A phenylalanine on one of the target's helices offers its ring to the binder, amid a largely hydrophobic surface of methionines, leucines and isoleucines. The target is a nucleotide pyrophosphohydrolase from Bittarella massiliensis, possibly just one domain of it.

Target sequence: MERLSYIELAGRQCPLNFSLGAVEEIGRRYGSLEGMQEAFSAFDEKPIHEALGDILWILAVLLRQGAEYCRVMEGREEEPFTEEQLKCLLGAQDAGRITEALTEAMQLGQGREVEVQADPKNGEAAQGR

Starting binder: SRLPFRILYLVLMIYFTSMAYEEAVAEGGSEEAKERAEELEEQLEELQEELAEAEAIKAALAQ

Structure prediction before any mutation:
């Protein structure tokens, strides 16, 4: 079963895990669905450095949960990059690949939808088909 | 240029809105809980349409 996805940071393949722990941290930070909506709805309007700051914080959360998974399940010591280190390593040119990596991790964590359908309808994701 | 941010936003909002929907359904019974579930379902439908549109634009730009 595939729980982890990866992002390359500073030449390392770093594990990402959109775990229940990650969900709890993100929920606690924004307080409510309304708070989250307010924080994220202005991504198109925010200066890029503010939008990236929110994204790097989320990345740090998923990196910590990825490292914890490796330690617990694989006995492997992973030292996750901190938010401050991510701000040092990454810039606006990385925004696309960071957001894509986070999106992949979240979609993987939402659904271990291993309902492998032999014939998905219309080429879009389908359940029970 | 902000499309990846928008897609991430939509994925996040769909996830947390789905959680709120499930909570409202689990509360069940009261008219307030039923009305909230309906509102959340409508919001989910809109978010899912927006995500599908954003992903289609992304695919077109990758051509």
């Amino acid at each position: 079963m595939e729980r982890l996805s990866y992002i390359e940071l500073a030449g390392r393949q770093c594990p990402l895990n959109f775990s229940l722990g990650a969900v709890e941290e993100i929920g606690r930070r924004y307080g409510s669905l309304e708070g989250m909506q307010e924080a994220f709805s202005a991504f198109d309007e925010k200066p890029i450095h503010e939008a990236l700051g929110d994204i790097l914080w989320i990345l740090a959360v998923l990196l910590r949960q990825g490292a914890e998974y490796c330690r617990v399940m694989e006995g492997r010591e992973e030292e996750p990059f901190t938010e401050e280190q991510l701000k040092c390593l990454l810039g606006a040119q990385d925004a696309g690949r960071i957001t894509e990596a986070l999106t992949e991790a979240m979609q993987l964590g939402q659904g271990r939808e291993v309902e492998v359908q032999a014939d998905p309808k219309n080429g879009e994701a389908a359940q029970g088909r | 240029s902000r499309l990846p941010f928008r897609i991430l936003y939509l994925v996040l909002m769909i996830y947390f809105t789905s959680m709120a929907y499930e909570e409202a359904v689990a509360e069940g019974g009261s008219e307030e809980a039923k009305e909230r579930a309906e509102e959340l379902e409508e919001q989910l439908e809109e978010l899912q349409e927006e995500l599908a549109e954003a992903e289609a634009i992304k695919a077109a730009l990758a051509q």

Every structure and effect on binding here is computed, with none measured in a laboratory.

That ring is the target's Phe40. The 63-residue minibinder lays its first helix across it, running from target Phe43 and Ile48 at one end to target Val23 at the other. All changes are in the binder, and each variant is compared with the reference, the best design so far.

## Variant 1: positions 6 and 9

Changing arginine 6 to asparagine and tyrosine 9 to leucine leaves the predicted complex about as stable. Position 6 only grazes target Asp44 either way. Leu9 gives up target Ser41 but keeps Phe40 and Phe43, suggesting that these rings do not need an aromatic partner here. Neither change is kept.

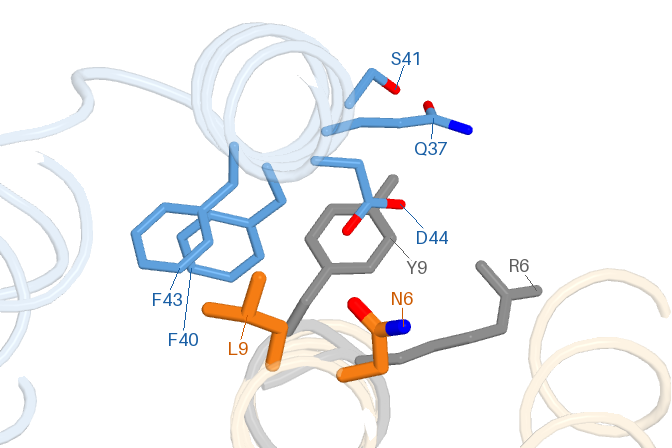
Tyrosine 9 to leucine and arginine 6 to asparagine near target Phe40, Phe43 and Asp44, with old side chains gray, new ones orange and target residues blue. These views use one predicted model apiece and draw its polar contacts as dashes; the discussion ignores those that don't recur across predictions.

## Variant 2: positions 13 and 15

As a result of changing methionine 13 to aspartate and tyrosine 15 to leucine, predicted affinity falls sharply. Met13 rests on target Met36 and Gln37, whereas Asp13 hardly reaches Gln37. Leu15 retains the tyrosine's partners, target Phe18, Val23 and Gln110. A carboxylate beside a greasy surface is the likelier culprit, though neither change is tested alone.

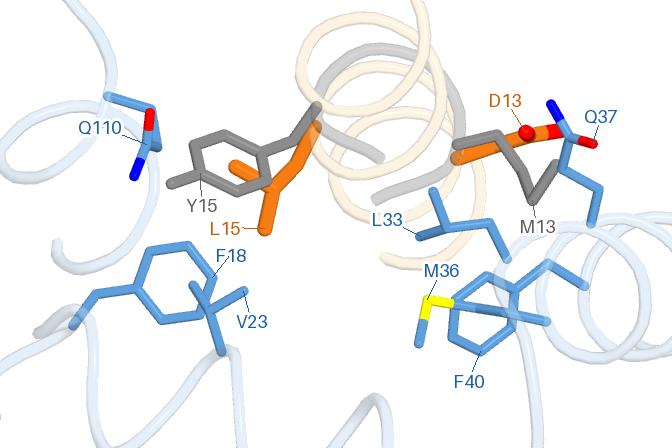
Tyrosine 15 to leucine and methionine 13 to aspartate, with target Phe18, Val23, Met36 and Gln37.

## Variant 3: positions 17 and 18

Following threonine 17 to isoleucine and serine 18 to glycine, modelled binding is essentially unaltered. Ile17 settles against target Leu33, which threonine only brushes, and position 18 has no lasting partner. The salt bridge from binder Lys58 to target Glu100 disappears at no evident cost. The reference stands.

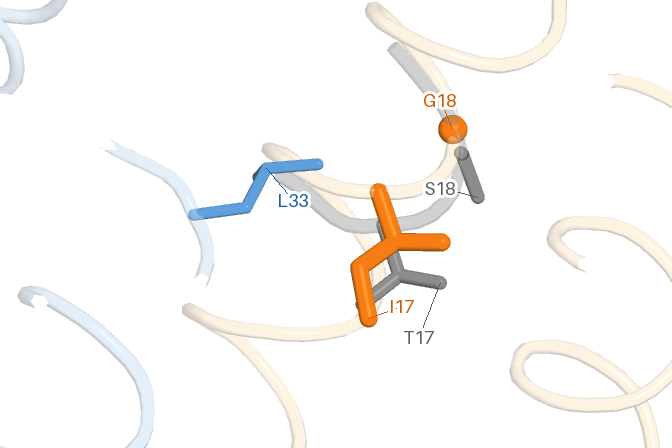
Threonine 17 to isoleucine and serine 18 to glycine, with target Leu33.

## Variant 4: positions 12 and 16

Changing leucine 12 to alanine and phenylalanine 16 to alanine is expected to weaken the complex. Ala12 still meets target Phe40 but loses Met106, while Ala16 abandons target Val23, Ile26 and Met36. Methyl groups presumably leave this hydrophobic stretch underfilled.

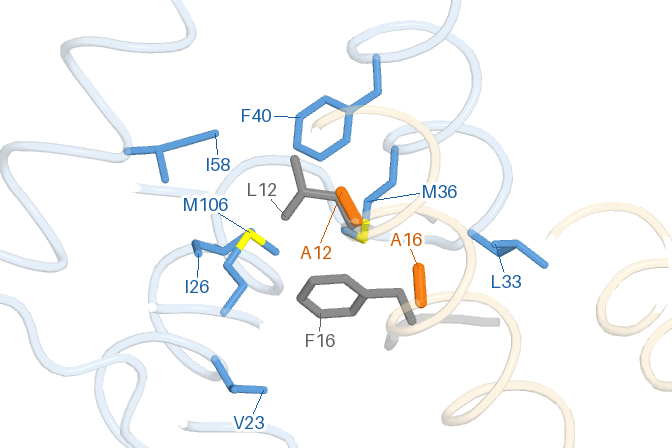
Phenylalanine 16 and leucine 12 to alanine, with target Val23, Ile26, Met36, Phe40 and Met106.

## Variant 5: positions 17 and 57

With threonine 17 to isoleucine and isoleucine 57 to glutamate, the binder is predicted to be on par with the reference, which stays. Ile17 again lies against target Leu33, and position 57, on the second helix, makes no consistent contact. Extra packing at this spot seems to buy little.

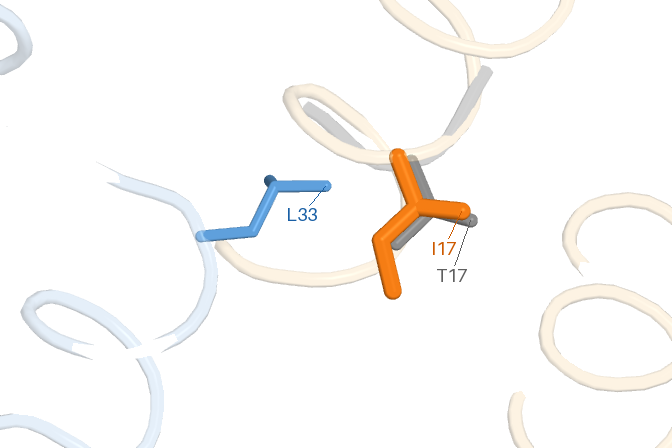
Threonine 17 to isoleucine beside target Leu33, with the old binder laid onto the new pose.

## Variant 6: position 16

Changing phenylalanine 16 to glutamate destabilizes the predicted complex. Glu16 keeps target Met36 but loses Val23 and Ile26. These nonpolar neighbours probably suit a ring much better than a carboxylate, which is costly to strip of water.

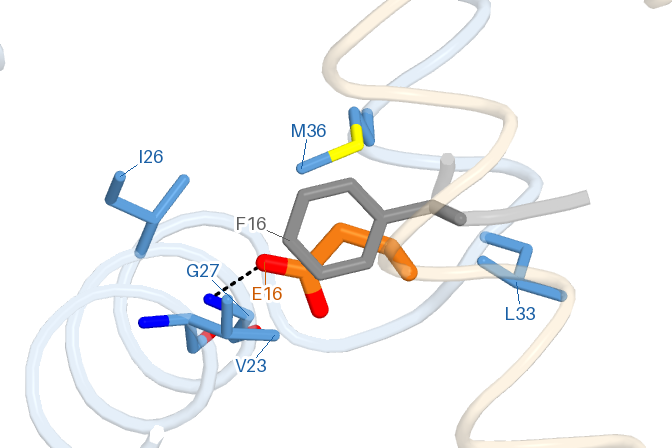
Phenylalanine 16 to glutamate, with target Val23, Ile26 and Met36.

## Variant 7: position 16

As a result of changing phenylalanine 16 to isoleucine, predicted affinity is lost. Ile16 touches target Leu33 and Met36, leaving Val23 and Ile26 behind. Hydrophobicity alone appears insufficient, since the short, branched chain lacks the ring's reach.

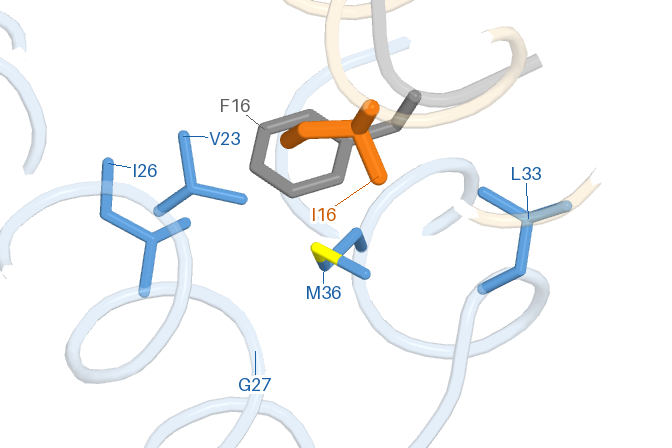
Phenylalanine 16 to isoleucine, with target Val23, Ile26, Leu33 and Met36.

## Variant 8: position 2

Following arginine 2 to glutamate, modelled binding is reduced. Arg2 hydrogen-bonds to the backbone of target Phe43 and Lys46 and leans on Ile48. Glu2 does none of this and merely skims target Asp44. Glutamate cannot donate hydrogen bonds to backbone carbonyls, and the nearby acid may repel it.

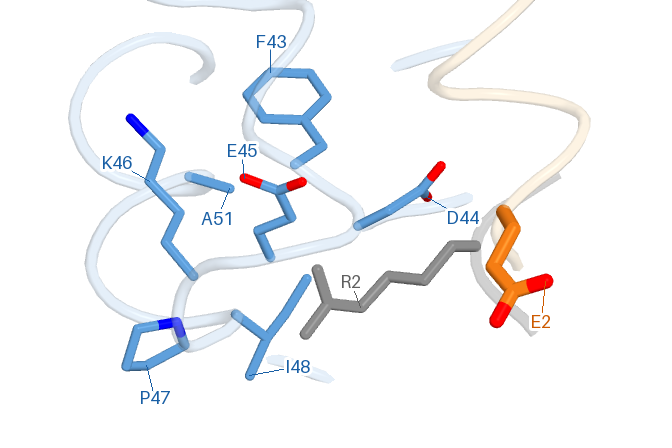
Arginine 2 to glutamate, with target Phe43, Asp44, Lys46 and Ile48.

## Variant 9: position 16

Changing phenylalanine 16 to histidine is expected to weaken the complex. The smaller, more polar ring holds only target Met36. Every replacement so far loses target Val23 and Ile26, which suggests that this pocket needs a side chain both large and nonpolar.

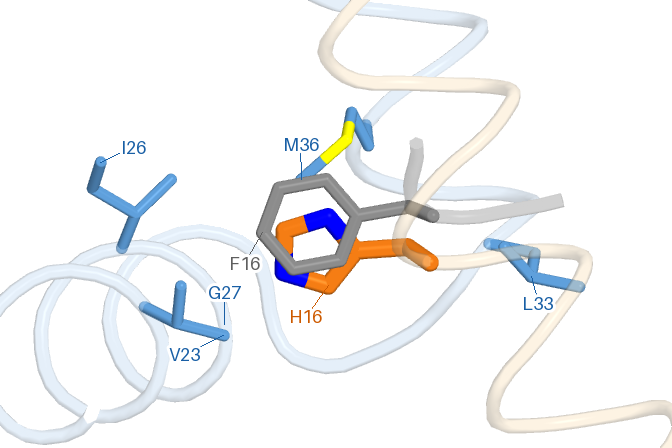
Phenylalanine 16 to histidine, with target Val23, Ile26 and Met36.

## Variant 10: position 7

With isoleucine 7 to leucine, the binder is predicted to hold about as tightly as the reference. Either isomer only just reaches target Thr103, so branching probably matters little at this margin. The change is not kept.

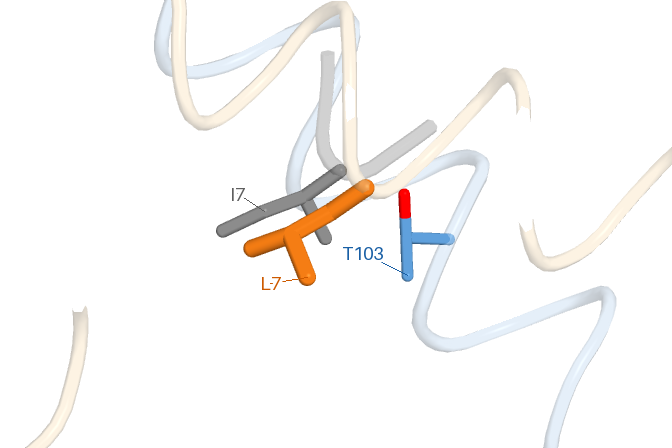
Isoleucine 7 to leucine, with target Thr103.

## Variant 11: positions 9 and 12

Changing tyrosine 9 to tryptophan and leucine 12 to tryptophan destabilizes the predicted complex. Trp9 gains a hydrogen bond to the backbone of target Phe40 but loses Ser41 and Phe43. Trp12 adds target Ile26, Tyr30 and Ile58 to the leucine's partners. The richer contacts do not explain the result, though two indoles may crowd the space around target Phe40.

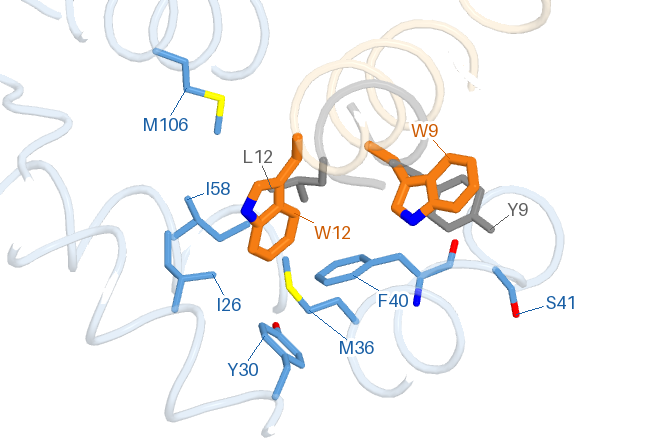
Leucine 12 and tyrosine 9 to tryptophan, with target Ile26, Tyr30, Phe40, Ile58 and Met106.

## Variant 12: positions 8 and 43

As a result of changing leucine 8 to phenylalanine and glutamine 43 to glutamate, predicted affinity is gained. Phe8 keeps target Leu102 and Met106 and trades Ile55 and Thr99 for Phe43 and Ile58. Binder position 43 has no stable contact before or after. The ring plausibly fills the hydrophobic groove better, although the pair cannot be separated here. Both changes enter the reference.

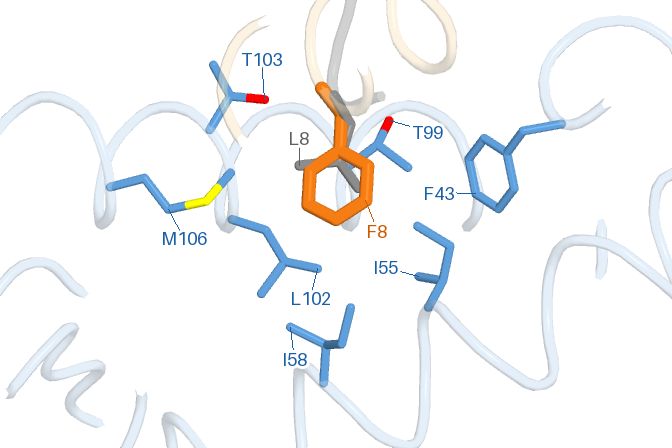
Leucine 8 to phenylalanine, with target Phe43, Ile58, Leu102 and Met106.

## Variant 13: positions 8 and 11

Following phenylalanine 8 to leucine and valine 11 to isoleucine, modelled binding is greatly reduced. Leu8 regains target Thr99 but lets go of Phe43 and Ile58. Ile11 meets the same residues as valine, target Thr103, Met106 and Gln107. Losing the ring probably hurts, but the extra bulk at 11 may contribute.

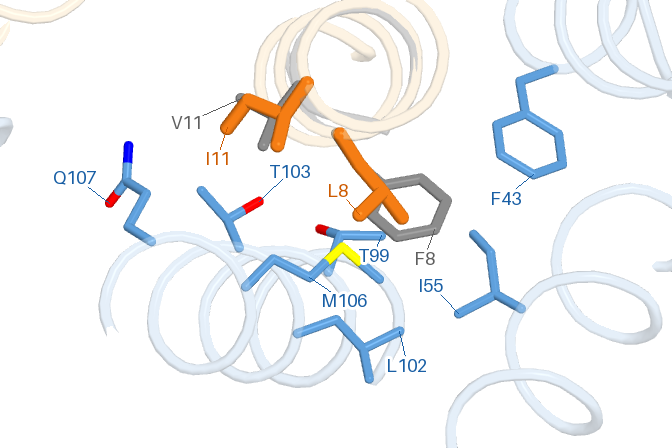
Phenylalanine 8 to leucine and valine 11 to isoleucine, with target Phe43, Thr99, Thr103 and Met106.

## Variant 14: positions 12 and 19

Changing leucine 12 to isoleucine and methionine 19 to isoleucine is expected to weaken the complex. Ile12 keeps target Phe40 and Met106 but loses Met36, and Ile19 nearly slips off target Val23. Both now branch close to the backbone, which may limit their reach, and either could be responsible.

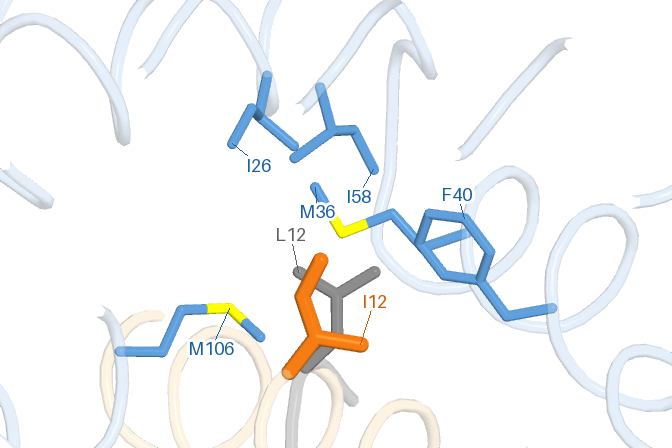
Leucine 12 to isoleucine, with target Met36, Phe40 and Met106.

## Variant 15: position 8

With phenylalanine 8 to methionine, the binder is predicted to be looser than the reference. Met8 still reaches target Phe43, Leu102 and Met106, exchanging Ile58 for Ile55 and Thr99. This single change shows that phenylalanine itself matters, perhaps because a flat, rigid ring fills the groove better than a flexible chain.

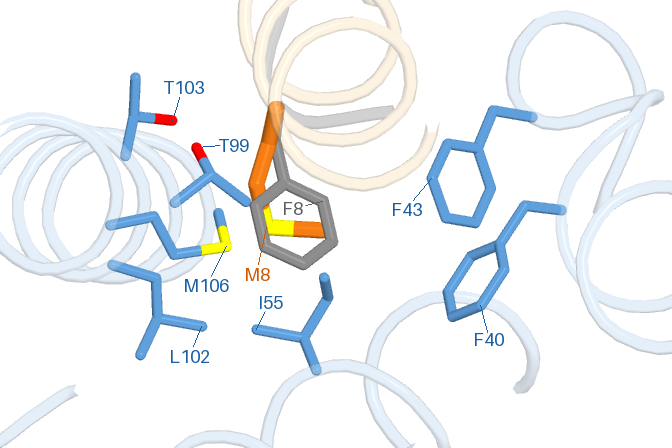
Phenylalanine 8 to methionine, with target Phe43, Ile55, Thr99, Leu102 and Met106.

## Variant 16: position 9

Changing tyrosine 9 to threonine stabilizes the predicted complex. Both residues sit against target Phe40, while neighbouring Phe8 shifts from target Ile58 to Thr99. The contacts give no clear reason. A compact residue may let the helix seat better, though leucine brought no gain in the earlier paired change. Thr9 joins the reference.

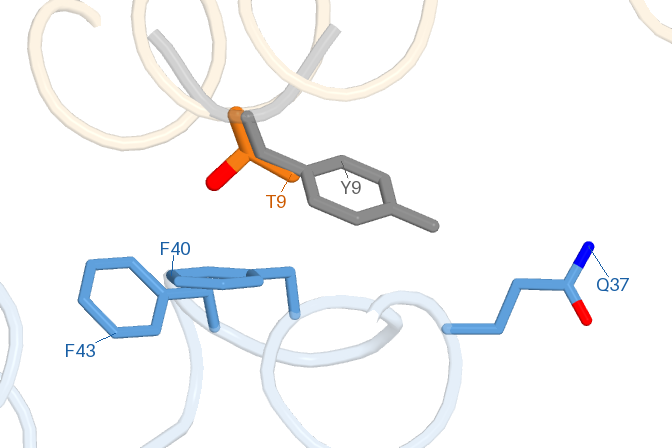
Tyrosine 9 to threonine, with target Gln37, Phe40 and Phe43.

## Variant 17: positions 2 and 44

As a result of changing arginine 2 to glutamate and leucine 44 to valine, predicted affinity drops. Arg2 now hydrogen-bonds to the backbone of target Asp44 and Lys46, and Glu2 forfeits those bonds. Binder position 44 has no regular contact in either form. Since Glu2 was also unfavourable alone, it is the probable cause.

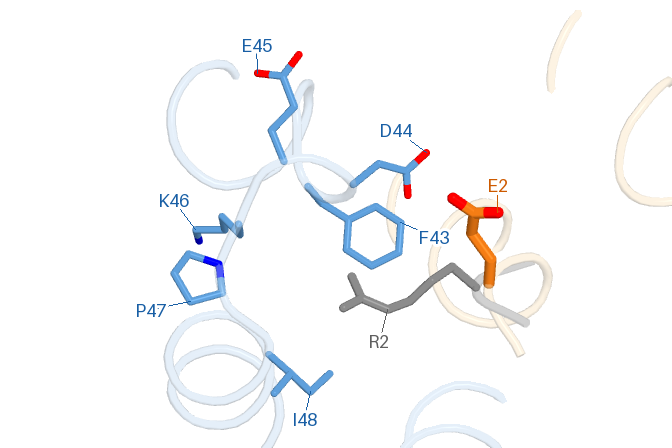
Arginine 2 to glutamate, with target Phe43, Asp44 and Lys46.

## Variant 18: positions 5 and 48

Following phenylalanine 5 to leucine and glutamine 48 to arginine, modelled binding is enhanced. Leu5 keeps target Asp44 and Ala95 and gains Thr99, but gives up Phe43, Ile48, Ala51 and Ile55. Binder Pro4 returns to target Gly96, while binder position 48 has no persistent partner. The smaller residue may ease the fit, but neither change can be credited alone. Both are carried forward.

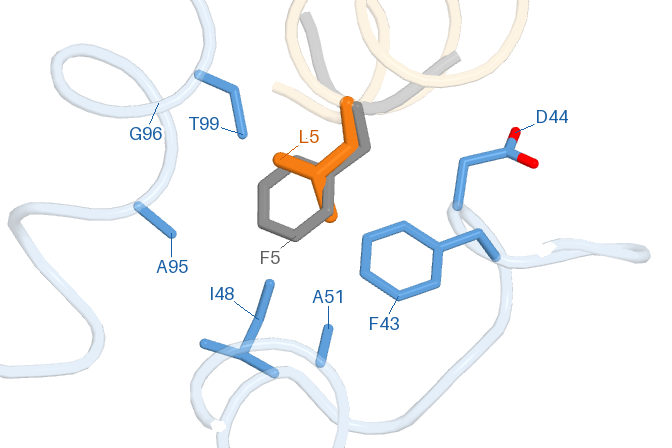
Phenylalanine 5 to leucine, with target Phe43, Asp44, Ile48, Ala95 and Thr99.

## What this target wants

The best design is variant 18, carrying Leu5, Phe8, Thr9, Glu43 and Arg48. It is predicted to bind far better than the start, with a confidently modelled interface.

Final binder: SRLPLRIFTLVLMIYFTSMAYEEAVAEGGSEEAKERAEELEEELEELREELAEAEAIKAALAQ

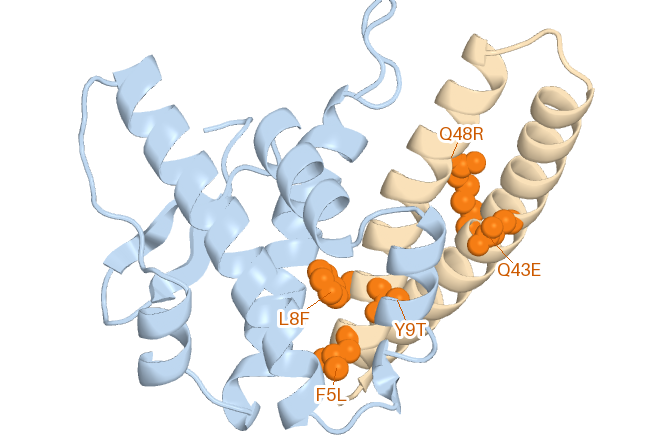
The whole final complex, with the target pale blue, the binder pale orange and side chains that differ from the start as orange spheres.

The predictions favor a first helix anchored by two phenylalanines: Phe8 against target Phe43, Leu102 and Met106, and Phe16 against target Val23, Ile26 and Met36. Between them, they favor leucine at 12 and compact threonine at 9, both on target Phe40. Arginine at 2 secures the helix's start by hydrogen bonding to the target backbone near Asp44.

Support for Leu5, Val11, Leu12, Met13, Tyr15 and Met19 comes only from paired changes, and positions 6, 7, 17 and 18 tolerate the substitutions tried. In the final model, binder Glu43 and Glu55 hydrogen-bond to target Gln37 and Gln107 respectively, though neither bond is tested alone.

The predictions disfavor acids at 2, 16 and probably 13, smaller replacements for either anchoring ring, and tryptophans at 9 and 12 together. Fit appears to matter more than simply touching more of the target.